# Shaping a minibinder for elongation factor 1-beta

How can a small helical protein cover a patch of strands and loops where greasy side chains lie among charged groups and exposed backbone? Burying hydrocarbon is generally favorable, but polar groups that lose their water need new partners. This is the problem posed by elongation factor 1-beta from Methanococcoides burtonii. All structures and binding effects described here are computed rather than measured.

Target sequence: MGEVAATMKIMPEGVDTDLDDLKIRLEAVLPEGASIFGSEIEPVAFGLKALKLVVLVGDLEGGTEPVEEAFAAVPGVESVQVTELGRPV

Starting binder, 67 residues: MSESQREWIRALIRVLYREFRRNLPDLSDEARRDLLKDILYEEWRDELSDEEFEEALELIDEVVREN

Predicted structure:
């Protein structure tokens, strides 16, 4: 199949941002054809943590860009970075 | 340094600077700038070249000027 796995790092707006809640809200805005394959919380600095997501992007036109744009618009998201692209297999 | 990495580092600096202002209100902006430099050095020294680190230091100045 033509699925691509994108590793994305989500910087929250603050140390107090609830990352479990943020993940739920990010999942809710995913474009059709994209899904979250995995997630983890990664320490960044000085108590700040980020979400590290593996997003599967199938036949979605524009690749990862629609997902990046949707995530960036979610309240509580400071920045979105795609760090890796590849096939999951 | 890529645009994606630059924006990520800028976001990190903004979030931390905001937290310093909130949680360490008695620090001067110069002290906050110095603290940010130390954190970037400790967290990113293995990921950034010397030139890229200098670019990151410029981002600190930019964010501090915004506030």
């Amino acid at each position: 199949m033509g699925e691509v796995a994108a590793t994305m790092k989500i910087m929250p707006e603050g140390v107090d941002t609830d990352l479990d809640d943020l993940k739920i809200r990010l999942e809710a805005v995913l474009p059709e054809g994209a899904s979250i394959f995995g997630s983890e919380i990664e320490p960044v600095a000085f108590g700040l943590k980020a979400l590290k997501l593996v997003v599967l992007v199938g036949d979605l036109e524009g690749g990862t860009e629609p997902v990046e744009e949707a995530f960036a618009a979610v309240p509580g998201v400071e920045s979105v970075q795609v760090t890796e692209l590849g096939r999951p297999v | 340094m890529s645009e994606s990495q630059r924006e990520w580092i800028r976001a990190l600096i903004r979030v931390l600077y905001r937290e310093f202002r909130r949680n360490l209100p008695d620090l001067s902006d110069e002290a906050r700038r110095d603290l940010l430099k130390d954190i970037l050095y400790e967290e990113w020294r293995d990921e950034l070249s010397d030139e890229e680190f200098e670019e990151a230091l410029e981002l600190i100045d930019e964010v501090v000027r915004e506030n």

Each mutant is built on and compared with the baseline, the best design so far. Swaps are always in the binder, and target residues are marked as such.

## The two helices facing the target

Q: What does Arg14Lys/Ile39Ala do to the starting design?

A: Predicted binding is about the same, so the baseline stays. On helix 1, lysine only grazes target Glu78, as arginine does. On helix 2, alanine still reaches target Phe46, suggesting that this contact needs little bulk. Binder Glu43 gains a salt bridge to target Lys9 and contact with target Val44. Meanwhile, Glu19 loses its hydrogen bond to the target backbone, and Arg22 its salt bridge to target Asp16.

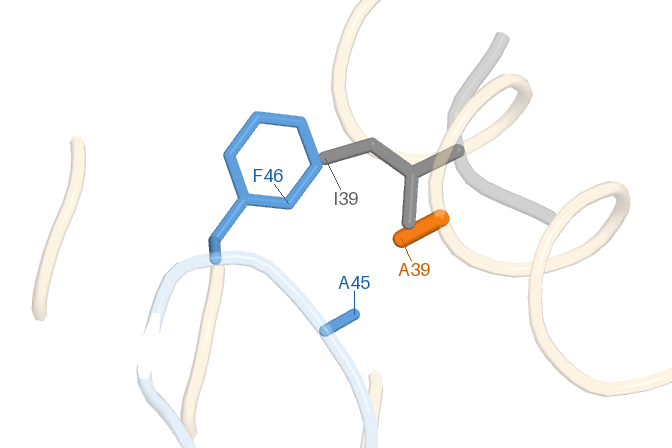
Ile39Ala beside target Ala45 and Phe46, with the old side chain in gray, the new one in orange and target residues in blue. In every panel, a dashed line is a polar contact in that particular model; the description keeps to bonds found in a majority of the models.

Q: How does Glu7Ser/Ala11Thr/Ile39Leu fare?

A: It is predicted to impair binding and is dropped. Position 7 stays marginal, and Leu39 keeps the contact with target Phe46. Thr11 presses against target Met11, Glu78 and Ser79, which alanine only brushes, but its helix 1 neighbors Trp8, Val15 and Leu16 each lose some packing. The branched threonine may prop the helix away, though it is not tested alone.

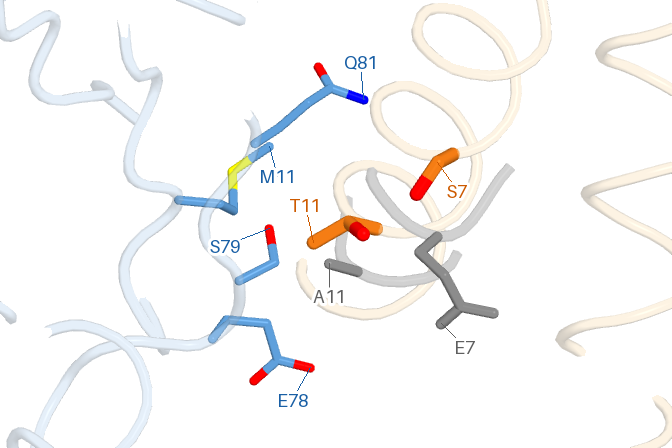
Ala11Thr and Glu7Ser with target Met11, Glu78, Ser79 and Gln81.

Q: What follows from Glu19His/Asp38Ile/Ile39Ala?

A: This mutant is predicted to stabilize the complex and becomes the baseline. His19 still rests on target Val15, without glutamate's hydrogen bond to that residue's backbone. Ile38 joins Ala39 against target Phe46, whereas Asp38 has no lasting contact. Binder Arg14 also gains a salt bridge to target Glu78, and Glu43 meets target Val44. Removing two carboxylates near an acidic loop and an aromatic ring plausibly helps, but no single swap can take the credit.

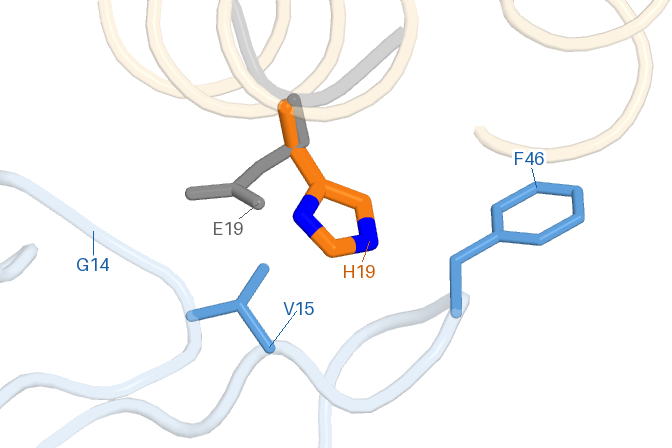
Glu19His with target Gly14, Val15 and Phe46.

## The target's strands

Q: What happens with Glu43Phe, on helix 2?

A: Little changes in predicted binding, and the swap is not kept. Phenylalanine retains glutamate's contact with target Val44 and adds target Ala45, while binder Leu35 loses touch with target Phe46. The gain and loss may cancel.

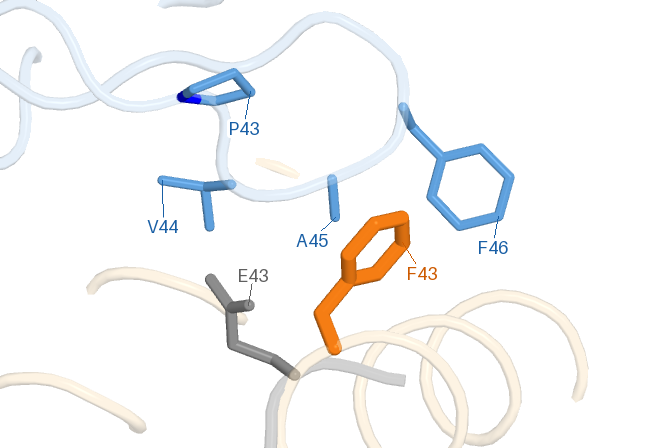
Glu43Phe with target Pro43, Val44, Ala45 and Phe46.

Q: What is the effect of Trp8Leu/Glu43Ile?

A: The pair is predicted to destabilize the complex and is set aside. Tryptophan spreads from helix 1 across target Lys9, Ile10, Met11, Ala50, Ser79 and Gln81, of which leucine reaches only Lys9 and Gln81. Binder Leu12 also parts from target Val44. Ile43 touches the same residues as the tolerated Phe43, so suspicion falls on position 8.

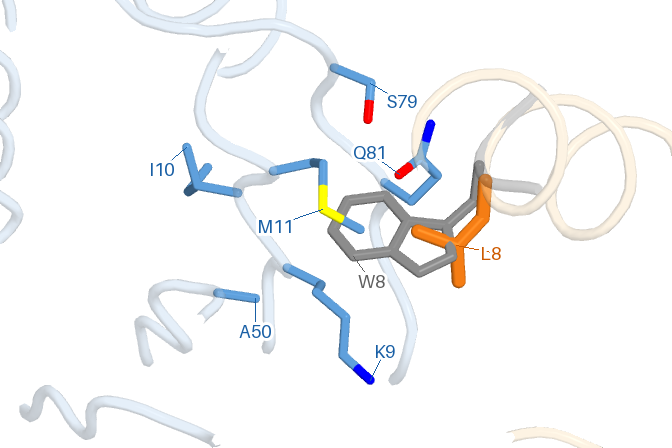
Trp8Leu with target Lys9, Ile10, Met11, Ala50, Ser79 and Gln81.

Q: How does Gln5Asp/Glu43Ala compare with the baseline?

A: It is predicted to improve binding, and both swaps carry forward. Gln5 hardly reaches target Gln81, but Asp5 hydrogen-bonds to it, as binder Ser4 now does too. Ala43 only skims target Val44, where glutamate packs. A carboxylate suits the glutamine amide, and alanine favors a helix while removing a charge from a nonpolar contact. Either could contribute.

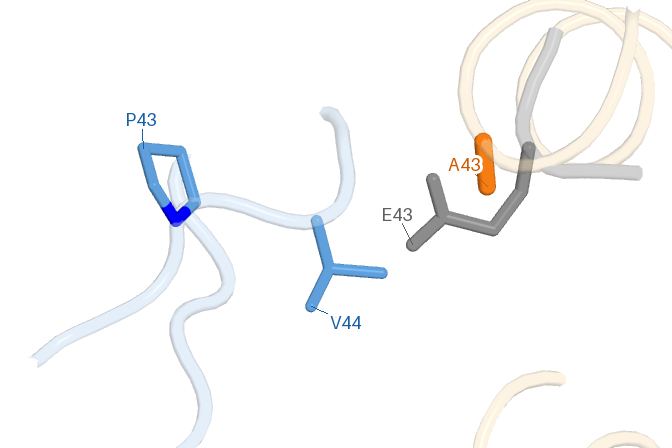
Glu43Ala with target Pro43 and Val44.

## Target Glu78 and the neighboring loop

Q: What does Arg14Lys do on its own?

A: The swap is predicted to impair binding, so arginine stays. In this baseline Arg14 forms a salt bridge with target Glu78, which lysine scarcely touches. Binder Ala11 also loses its contact with target Met11. Arginine's longer reach and broad charged group probably matter once the bridge exists, which would explain why the first mutant, with no such bridge to lose, tolerates lysine.

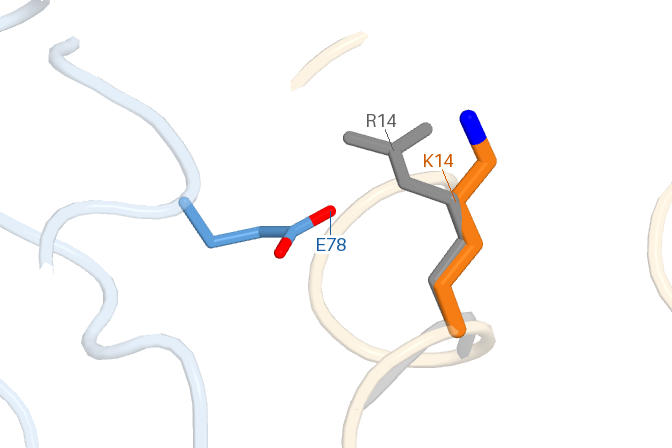
Arg14Lys with target Glu78.

Q: What comes of His19Glu/Ile38Asp, which restores two starting residues?

A: This reversal is predicted to destabilize the complex and is not adopted. Glu19 regains its hydrogen bond to the backbone of target Val15 but brings negative charge close to target Asp16. Asp38 lies against target Phe46, a poorer chemical match than isoleucine. These costs seem to outweigh both that bond and new contacts from binder Glu42 to target Ala45 and Phe46, though the two swaps cannot be separated.

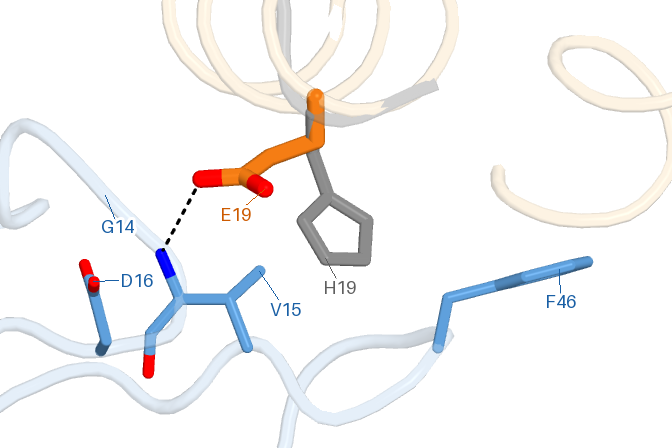
His19Glu with target Gly14, Val15, Asp16 and Phe46.

Q: How does the complex respond to Val15Thr, on helix 1?

A: Threonine is predicted to impair binding, and valine remains. Binder Val15 nestles against target Glu13, Gly14, Leu48 and Glu78. Threonine has a similar shape and adds a hydrogen bond to the backbone of target Pro12, but loses target Glu13 and Glu78. The new bond apparently fails to repay the lost packing and the cost of taking a hydroxyl out of water.

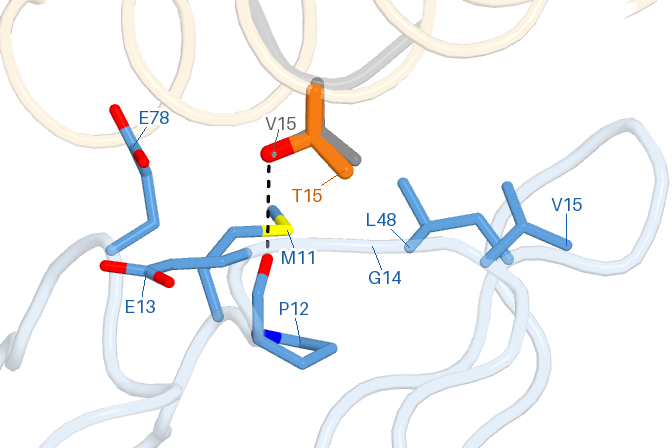
Val15Thr with target Pro12, Glu13, Gly14, Leu48 and Glu78.

## Behind and within the contact surface

Q: What does Trp44Phe do, on helix 2?

A: It is predicted to stabilize the complex and joins the baseline. Neither ring makes a persistent contact with the target, so the contacts do not explain the result. An effect on the binder's own packing is one possibility.

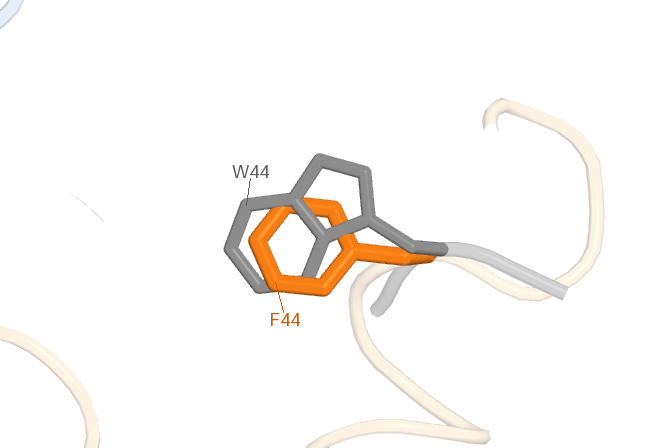
Trp44Phe, with no target residue near enough to be drawn.

Q: What is the result of Leu12Asp/His19Leu/Ala39Trp?

A: The mutant is predicted to impair binding severely and is discarded. In the baseline, Leu12 sits on target Met11 and Val44, His19 on target Val15, and Ala39 on target Phe46. The mutant cannot be placed reliably, so its contacts are unknown. Burying a charge at position 12 is a likely cause, but crowding by Trp39 or the loss of His19 may share the blame.

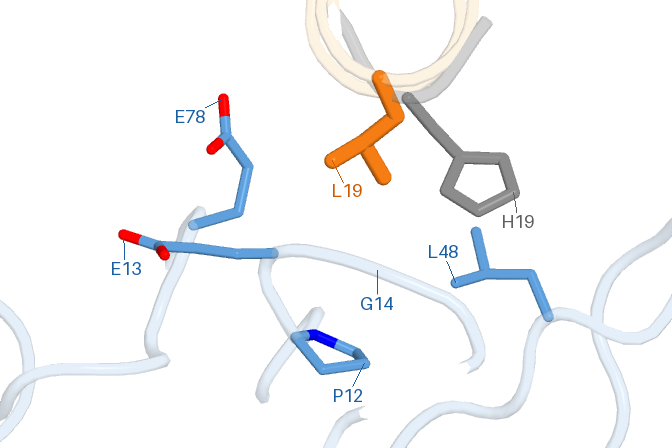
His19Leu, with the old binder laid onto the new pose, beside target Pro12, Glu13, Gly14, Leu48 and Glu78.

Q: How does Trp8Leu fare alone?

A: It is predicted to destabilize the complex, so tryptophan is retained. Once more the broad footprint shrinks to target Lys9 and Gln81. Binder Leu12 loses target Met11, and Asp5 its hydrogen bond, while new contacts from Ser4 and Glu7 do not compensate. This isolates position 8, where the wide, flat indole seems to cover the strands as leucine cannot.

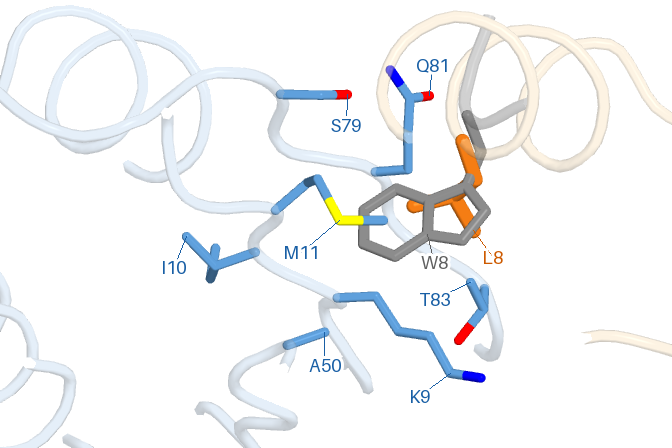
Trp8Leu with target Lys9, Ile10, Met11, Ala50, Ser79, Gln81 and Thr83.

## Around target Phe46, Val44 and Gln81

Q: What does Glu7Arg/Ile38Ala/Glu51Arg change?

A: Predicted stability is much the same, and the baseline stands. Position 7 still only brushes target Ser79, and position 51, on helix 3, has no regular target partner. Ala38 keeps the contact with target Phe46, although binder Ala11 and Leu16 lose some packing. Isoleucine's full bulk therefore looks dispensable, at least in this combination.

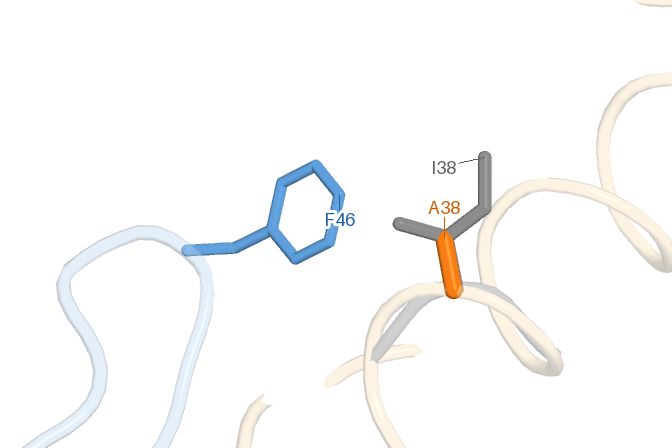
Ile38Ala with target Phe46.

Q: Where does Leu12Val/Glu51Asp leave the design?

A: Binding is predicted to be essentially unchanged, and neither swap is kept. The shorter Val12 holds target Val44 but loses target Met11, which binder Val15 picks up, perhaps in compensation. Asp51 stays out of the interface. Binder Asp5 loses its bond to target Gln81, and Leu16 its contact with target Phe46, at no evident net cost.

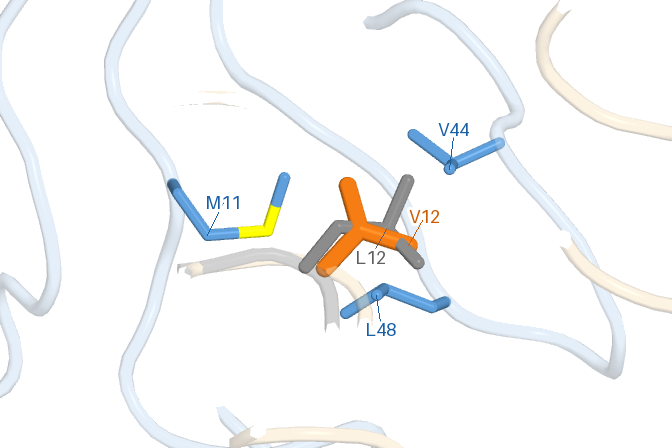
Leu12Val with target Met11, Val44 and Leu48.

Q: What about Ser4His, near the start of helix 1?

A: The predicted effect is about neutral, so serine stays. Histidine gives up serine's hydrogen bond to target Gln81 and hardly touches that residue, while binder Ala43 slips off target Val44. This peripheral bond seems to be worth little, perhaps because water can replace it.

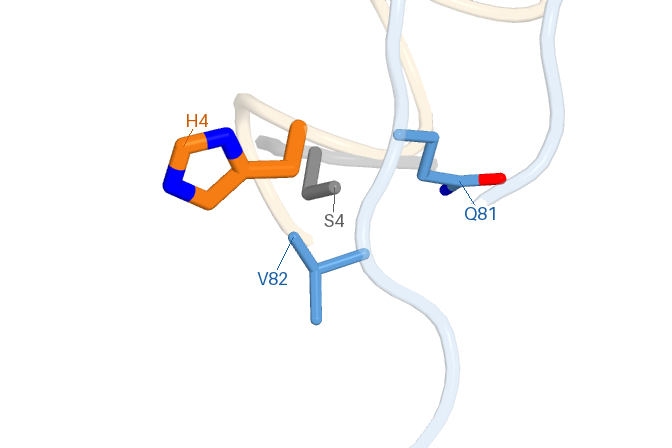
Ser4His with target Gln81 and Val82.

## The whole interface

The best design is the baseline reached with Trp44Phe, carrying Gln5Asp/Glu19His/Asp38Ile/Ile39Ala/Glu43Ala/Trp44Phe. It is predicted to bind far better than the start, and its interface is modelled with confidence.

Final sequence: MSESDREWIRALIRVLYRHFRRNLPDLSDEARRDLLKIALYEAFRDELSDEEFEEALELIDEVVREN

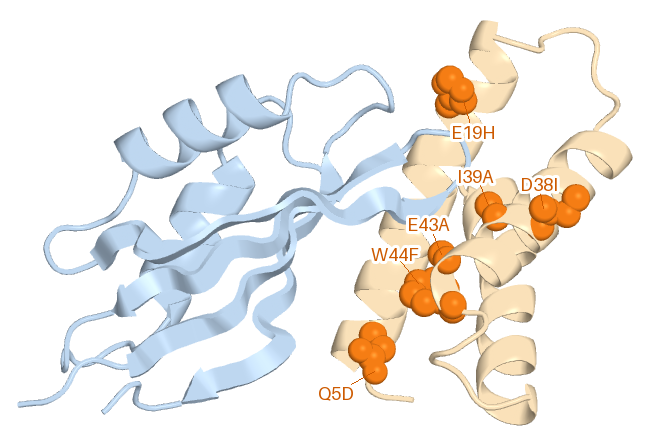
The final complex, with the target in pale blue, the binder in pale orange and side chains that differ from the start as orange spheres.

The predictions favor a nonpolar stripe along helix 1: tryptophan at position 8 across the target's strands, leucine or possibly valine at 12, and valine at 15 beside the loop. Next to this stripe they favor arginine at 14, paired with target Glu78. Binder Arg18 shares that partner, and Leu16 and Phe20 meet target Phe46, though these positions are never varied.

Histidine at 19 and a nonpolar residue at 38 are favored together, as are aspartate at 5 and alanine at 43. On helix 2, small nonpolar side chains appear sufficient against target Val44 and Phe46, and phenylalanine is preferred to tryptophan at 44 for reasons that remain unclear. Individual hydrogen bonds to target Gln81 look expendable.

The predictions argue against leucine at 8, lysine in place of a salt-bridged Arg14, a hydroxyl at 15, and acids at both 19 and 38. Threonine at 11, aspartate at 12 and tryptophan at 39 are also suspect, although each is seen only alongside other swaps.